# Reading a nanobody interface, mutant by mutant

Target, an OmpA-like domain-containing protein from Chryseobacterium (possibly a single domain of it): MKVKDTFSLPDVNFIGGRHVWLPSGNSNLLRLLKILKENPSLEVELQGHICCDYDNFDGEDADLGTFNLSWTRANAIKEFLLKQGIESTRIKVSGLGHLNPVIYPEITESDRMKNRRVELVLLNK

Starting nanobody (VHH): QVQLQESGGGLVQAGGSLRLSCAASGSWAHFQASDWDRQAPGKQRELVATIWEQNKIVYADSVKGRFTISRDNAKNTVYLQMNSLKPEDTAVYYCNAHGFLEYVNMAMYWGQGTQVTVSS

The predicted pose of the binder on its target:
Amino acid sequence: MKVKDTFSLPDVNFIGGRHVWLPSGNSNLLRLLKILKENPSLEVELQGHICCDYDNFDGEDADLGTFNLSWTRANAIKEFLLKQGIESTRIKVSGLGHLNPVIYPEITESDRMKNRRVELVLLNK
Amino acid sequence: QVQLQESGGGLVQAGGSLRLSCAASGSWAHFQASDWDRQAPGKQRELVATIWEQNKIVYADSVKGRFTISRDNAKNTVYLQMNSLKPEDTAVYYCNAHGFLEYVNMAMYWGQGTQVTVSS
Repeated sequence: MKVKDTFSLPDVNFIGGRHVWLPSGNSNLLRLLKILKENPSLEVELQGHICCDYDNFDGEDADLGTFNLSWTRANAIKEFLLKQGIESTRIKVSGLGHLNPVIYPEITESDRMKNRRVELVLLNK
Repeated sequence: QVQLQESGGGLVQAGGSLRLSCAASGSWAHFQASDWDRQAPGKQRELVATIWEQNKIVYADSVKGRFTISRDNAKNTVYLQMNSLKPEDTAVYYCNAHGFLEYVNMAMYWGQGTQVTVSS
């Protein structure tokens, strides 16, 4: 099977400082899960992001005390997919820190919420 | 530094109500976000409700419409009003206080937890 295209689903957004996603992301994750189960050759790349701190690459995860919040966000979604039966080899995780904001500069809390996210990128194989 | 004291847990019949309180000592204004998490035996800790900035509020789907988080800045206290309680709500409930601006060295403080037990 030839690699053709990537496809993105709506992002999963997070509460500030934690790797806990907002309930609005639940339907996005269920849609991702359905697509992955129906298409066993598809892989997903989970790309984590933070808001706010543009002096450092990444933020502190408030629960873990580690300085890789963007990665722990993506990993939280990976762990959900693993529990639902998706093979680990189909799930790529990256923490992109603050490098690729959706909105910059961040003026409002709504702006910050948009950057606190994991992007769900389907890889067509 | 901030110290958190939870209160209001206990045993209640299904359909009943409880009000949890999380009182903070120290500078509450420094930490403008507060969450309630819960952990049932054998389960992972889960978010119940969060309040940050004056009135930004999110609830877990399982409690939406039944639970209400609120904040009294004059008393440095966050509340969780729990109505229409179900046996599935049985857990240790934890409050926290933290920043939401995702800096390094952002401190997060937890209470020690309060047990809520809902009998059928």

The site spans loops and helices of the target. The nanobody's CDR3 lies among target G16, G17, C51, E60, R73 and R116, its CDR2 faces P23, E109 and M113, and residues from several regions meet target R18. Numbering is sequential along each chain, and every mutation is in the nanobody. All structures here are predictions and all outcomes are scores computed from them, with nothing measured.

## 1. T50F+Y103R

Q: In CDR2, T50 grazes target I15, and in CDR3, Y103 rests on target D53. What does T50F+Y103R do?

A: It is predicted to weaken binding greatly, and the model cannot place the mutant reliably. Phenylalanine may be too bulky at 50, but the two mutations cannot be judged separately here.

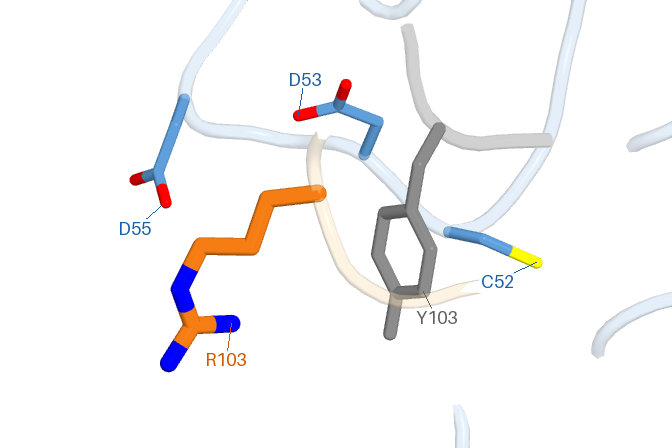
Y103R overlaid near target C52, D53 and D55, with the old side chain gray, the new one orange and target residues blue. Each close-up shows one of several predicted models, with close polar atoms joined by dashes; only those that persist from model to model count as bonds in the text.

## 2. E102D

Q: E102 in CDR3 packs against target G16, G17, C51, L69 and R116, hydrogen-bonds to the G17 and C51 backbones, and forms salt bridges with R73 and R116. How does E102D fare?

A: The mutant is far inferior by the score, with no dependable pose. Aspartate keeps the charge but is one carbon shorter, probably too short to reach all these partners at once.

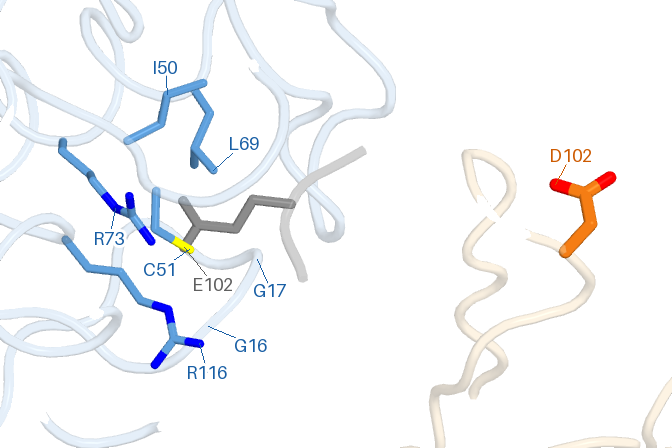
E102D overlaid among target G16, G17, C51, R73 and R116.

## 3. Y59F+Y103R

Q: Y59 in CDR2 brushes target P23, and Y103 lies against target D53. What follows from Y59F+Y103R?

A: The modelled interface improves, and this mutant becomes the running best. F59 still brushes P23, while R103 packs on target Y54. Nanobody D35 gains contact with target I15, and W52 loses its hydrogen bond to target E109. Arginine may suit this acidic loop, though neither mutation is isolated. Its acceptance here casts suspicion on T50F in mutant 1.

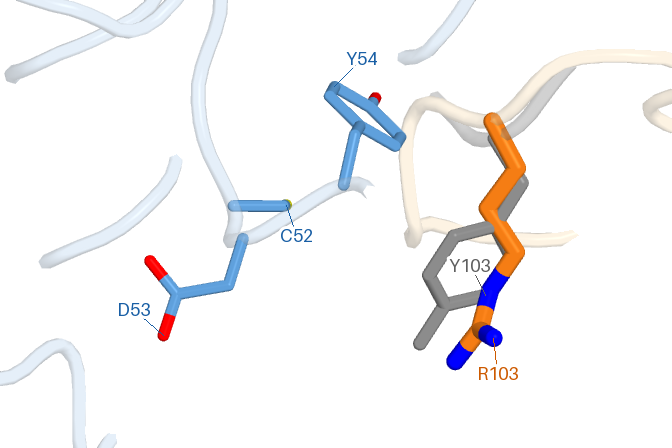
Y103R beside target C52, D53 and Y54.

## 4. E102D

Q: E102 now has its earlier contacts plus a backbone hydrogen bond to target Y54. What does E102D do in this background?

A: Once more it is predicted to weaken binding sharply, leaving the placement uncertain. The likely need for glutamate's reach persists with arginine next door.

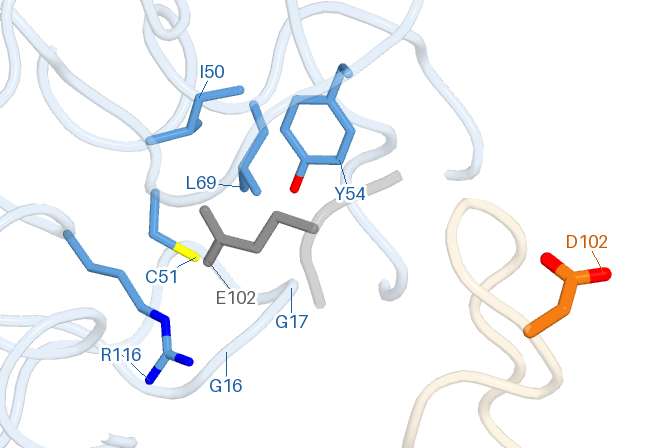
E102D overlaid near target G17, C51, Y54 and R116.

## 5. N96W+G99S

Q: In CDR3, N96 only just meets target R18, and G99 has no lasting contact with the target. What comes of N96W+G99S?

A: The modelled interface deteriorates badly, and no trustworthy pose emerges. Tryptophan could crowd the residues around R18, or serine could disfavor a bend that glycine allows.

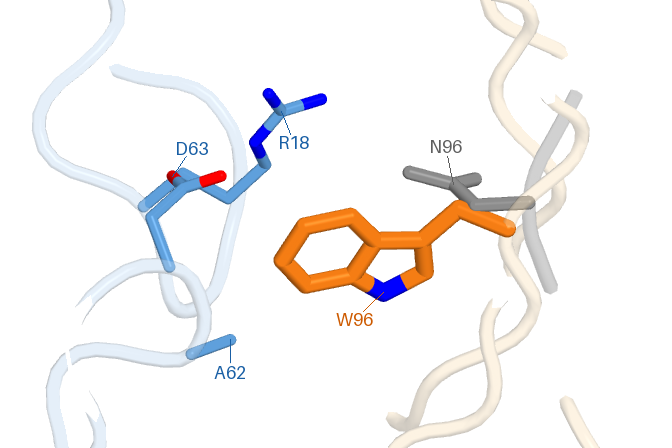
N96W near target R18, A62 and D63.

## 6. N105P

Q: The backbone of N105 in CDR3 hydrogen-bonds to target E60. What is the effect of N105P?

A: It is predicted to strengthen binding and joins Y59F+Y103R in the running best. Proline loses the hydrogen bond and only skims E60, but nanobody V104 gains packing on target G59, and M106 on target E60 and A62. The ring probably holds the loop in a shape that seats these neighbors better.

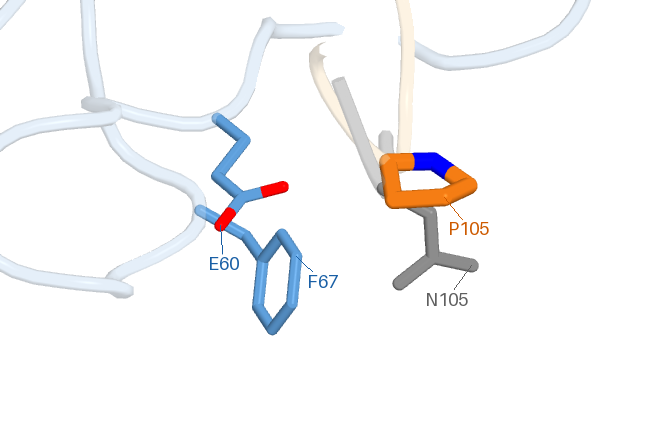
N105P beside target E60 and F67.

## 7. N96E

Q: N96 sits at the edge of target R18. How does N96E, which adds a negative charge, compare?

A: By the score it is much inferior, and its position on the target is unresolved. Nanobody D35 and D37 already pair with R18, so a longer, acidic side chain may crowd or repel them.

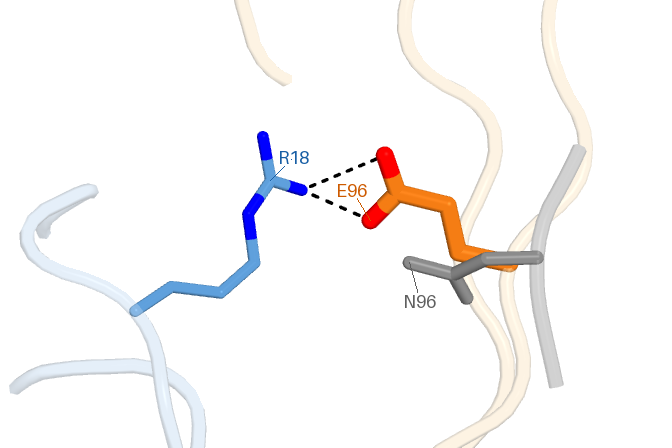
N96E next to target R18.

## 8. V104N+P105Q

Q: V104 packs against target N56, G59 and F67, while P105 skims target E60. What happens with V104N+P105Q?

A: The modelled interface deteriorates. N104 hydrogen-bonds to target D55 in place of valine's packing, and Q105 makes no consistent contact. Nanobody F100 leaves target E109 and R116 for C52, displacing the contact from L101, and M106 picks up target G16. The loop seems to shift, whether from losing the hydrophobic valine, the rigid proline or both.

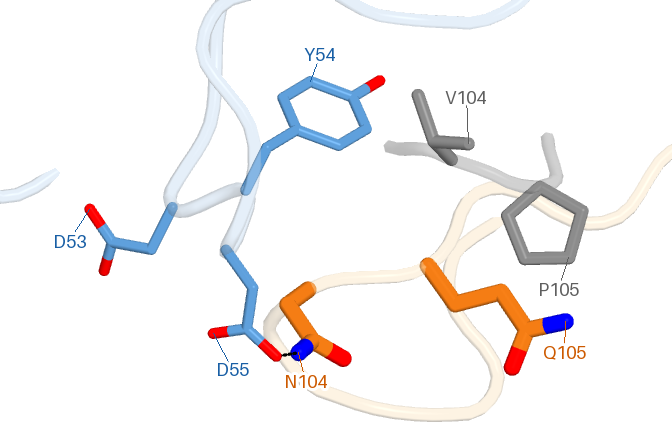
V104N+P105Q overlaid near target D53, Y54 and D55.

## 9. F59Y+F100L

Q: F59 brushes target P23, while F100 in CDR3 lies on target E109 and hydrogen-bonds through its backbone to R116. What does F59Y+F100L change?

A: The score is essentially level, and the running best stands. Both new residues keep the old contacts, so position 100 apparently needs no aromatic ring. Restoring tyrosine at 59 hints that Y103R drove the gain in mutant 3, unless the two mutations here offset each other.

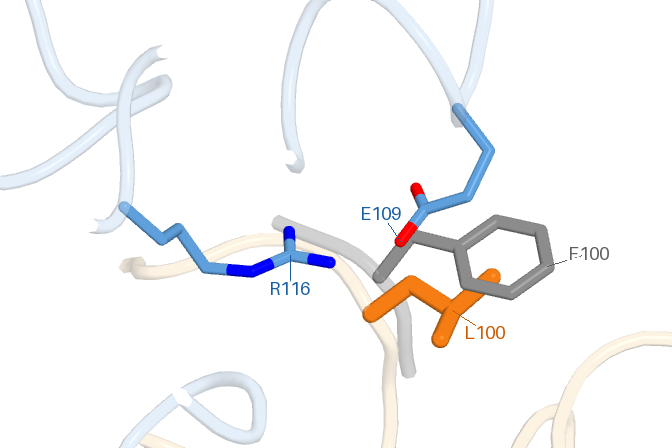
F100L with target E109 and R116.

## 10. D35E

Q: D35 in CDR1 packs on target I15 and forms a salt bridge with R18. How does the longer acid of D35E do?

A: Predicted binding weakens severely, and the model finds no convincing arrangement. The charge is unchanged, so the extra carbon likely pushes the carboxylate out of position in a tight space.

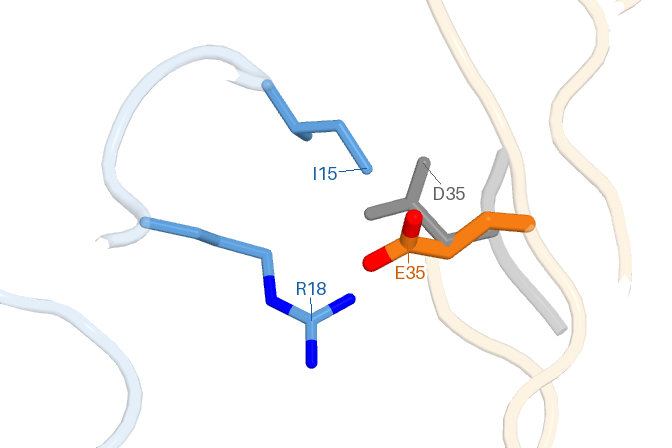
D35E overlaid beside target I15 and R18.

## 11. N96Q

Q: N96 makes only glancing contact with target R18. What results from N96Q, which lengthens it without adding charge?

A: The modelled interface deteriorates markedly. Q96 still grazes R18, but nanobody V104 loses target N56, and M106 loses both its packing and its backbone hydrogen bond with target E60. Every replacement tried at 96 is larger than asparagine, suggesting that added size here disturbs how CDR3 sits.

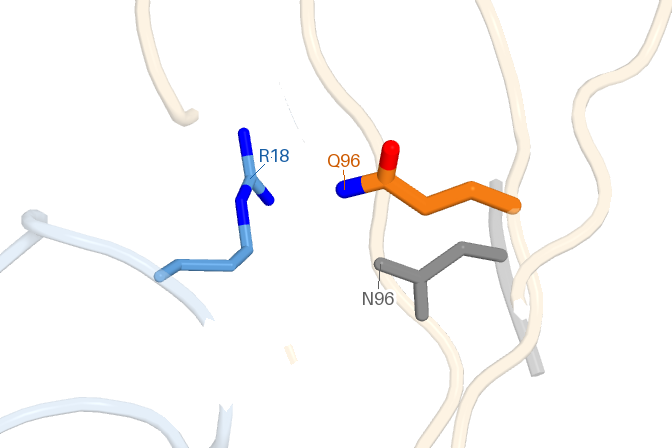
N96Q next to target R18.

## 12. W52F+F100R

Q: W52 in CDR2 rests on target M113, and F100 contacts target E109 and R116. Where does W52F+F100R rank?

A: It is far inferior by the score. F52 packs on E109 instead of M113. R100 keeps the old contacts but brings a positive charge close to target R112. Nanobody T50, V104 and M106 also lose packing on target I15, N56 and A62, respectively. Repulsion, the smaller ring or both could be responsible.

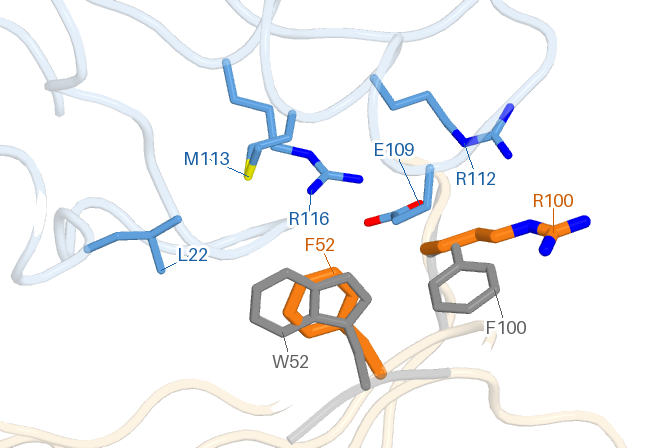
W52F+F100R among target E109, R112, M113 and R116.

## 13. D35L+E102T

Q: D35 pairs with target R18 beside I15, and E102 pairs with target R73 and R116 amid its packing and hydrogen bonds. What is the result of D35L+E102T?

A: The pair is predicted to weaken binding drastically, with no reliable docking. Neither new residue can form a salt bridge, which plausibly removes two anchors, though their shares of the loss are unknown.

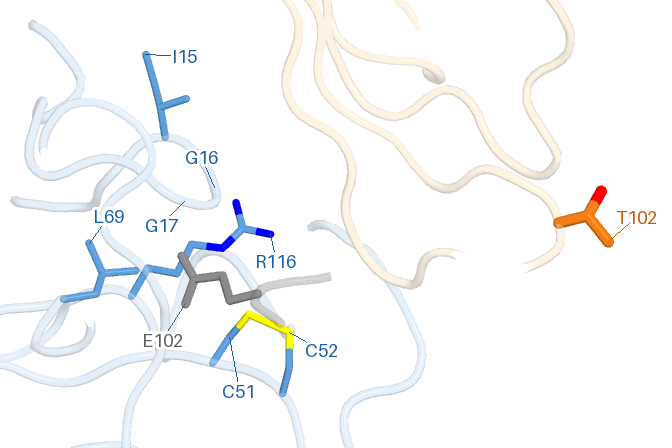
E102T overlaid near target G16, G17, C51 and R116.

## 14. F100L+L101Y

Q: F100 contacts target E109 and R116, and L101 packs against target C52 and R112. How does F100L+L101Y turn out?

A: The modelled interface holds about steady, so the running best is kept. L100 preserves the contacts, and Y101 keeps its packing while adding a hydrogen bond to R112. That bond may do little more than replace bonds to water.

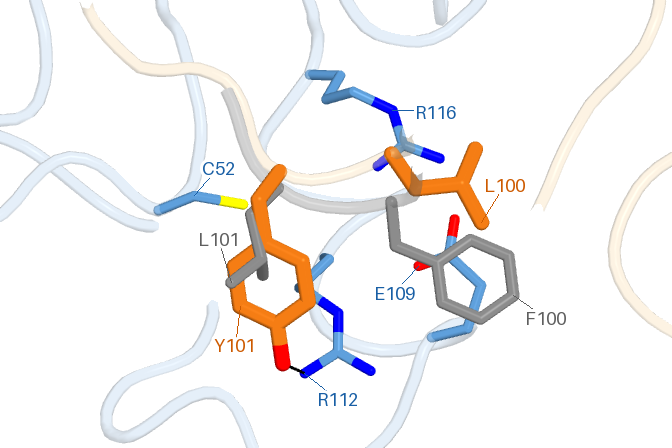
F100L+L101Y with target C52, E109, R112 and R116.

## 15. E102A

Q: E102 links target G17 and C51 with R73 and R116. What happens when E102A trims it to a methyl group?

A: The mutant is inferior by the score. A102 loses the whole network and merely grazes target R112. Nanobody F100 moves from target E109 and R116 to C51 and C52, L101 loses C52, and E53 gains a hydrogen bond to the target E109 backbone. This repacking may partly compensate, though the contacts leave open why alanine costs less than aspartate did.

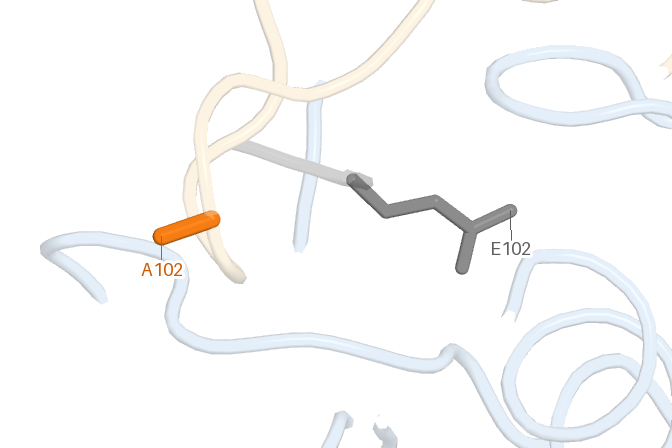
E102A in an overlay, with no target residue near enough to draw.

## 16. P105L

Q: P105 has just a light contact with target E60. What does P105L bring?

A: A steep deterioration of the modelled interface follows, and the pose becomes uncertain. Leucine is hydrophobic but lacks the backbone ring, supporting the idea that proline contributes through loop shape.

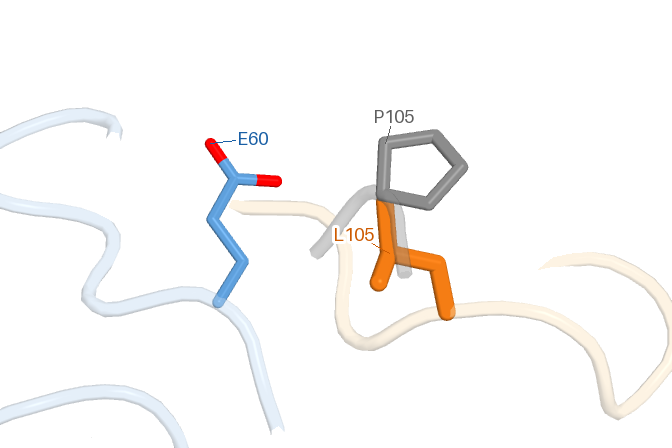
P105L overlaid beside target E60.

## 17. M108E

Q: M108 in CDR3 lies against target R18 and A62. How does M108E perform?

A: It is predicted to weaken binding heavily, and the model settles on no clear placement. Glutamate gives up methionine's nonpolar packing and probably adds too much negative charge near nanobody D35 and D37 and target D63.

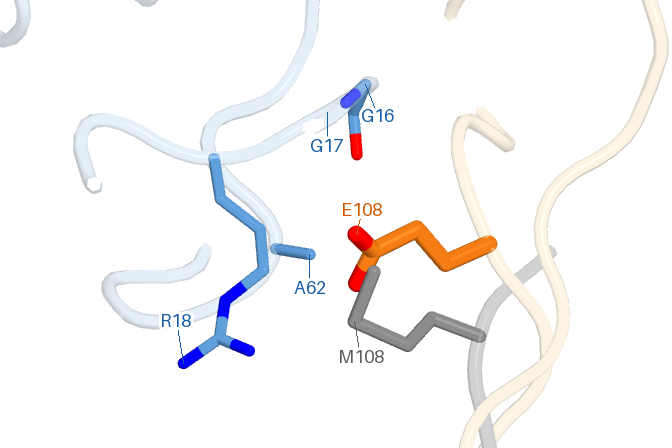
M108E near target G16, G17, R18 and A62.

## 18. E102D+M106R

Q: E102 bridges target R73 and R116, while M106 packs on target G17, E60 and A62 and makes a backbone hydrogen bond to E60. What does E102D+M106R do?

A: The score rates it inferior to the running best. D102 keeps the hydrogen bonds to G17 and C51 and the R73 salt bridge, but loses the R116 bridge, consistent with shorter reach. R106 loses G17 and the hydrogen bond. Nanobody L101 leaves target R112, and V104 trades target N56 for E60. The drop is milder than for E102D alone, but those backgrounds lacked P105, so M106R cannot be credited.

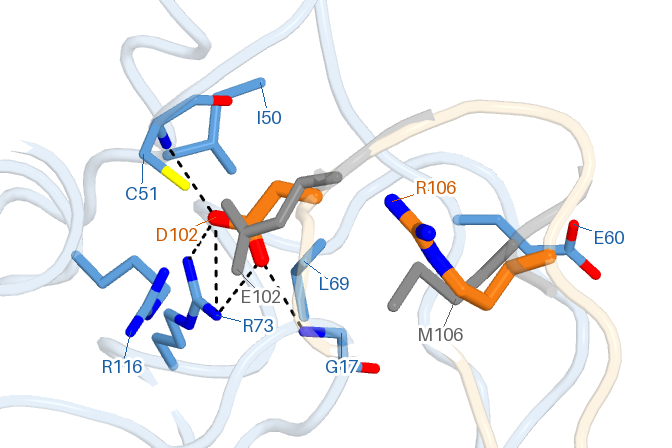
E102D+M106R among target G17, C51, E60, R73 and R116.

## What this target wants

The overall best is mutant 6, carrying Y59F+Y103R+N105P. It is far superior to the start by the score, and its interface is modelled with confidence.

Final nanobody: QVQLQESGGGLVQAGGSLRLSCAASGSWAHFQASDWDRQAPGKQRELVATIWEQNKIVFADSVKGRFTISRDNAKNTVYLQMNSLKPEDTAVYYCNAHGFLERVPMAMYWGQGTQVTVSS

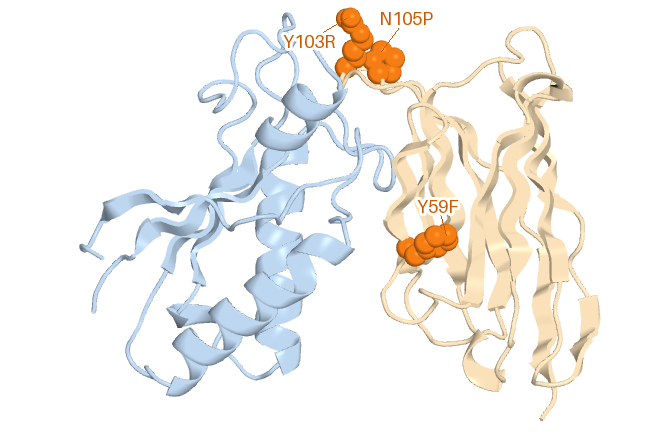
The final complex, with the target pale blue, the nanobody pale orange and side chains that differ from the start as orange spheres.

The predictions favor two acidic anchors of specific length: glutamate at 102, reaching target R73, R116 and the G17 and C51 backbones, and aspartate at 35, pairing with target R18. Nanobody D37 also pairs with R18 but is untested.

Around these anchors, they favor proline at 105, asparagine at 96 and methionine at 108. The best design also keeps nonpolar packing from V104, M106 and W52 and a small threonine at 50, although these are changed only in pairs. Arginine at 103 probably helps, with no firm contact in the final model to explain it. There appears to be room for phenylalanine or tyrosine at 59, phenylalanine or leucine at 100, and leucine or tyrosine at 101.

The predictions argue against resizing either anchor, enlarging 96, replacing P105, adding acids near target R18 and, less certainly, putting a positive charge beside target R112.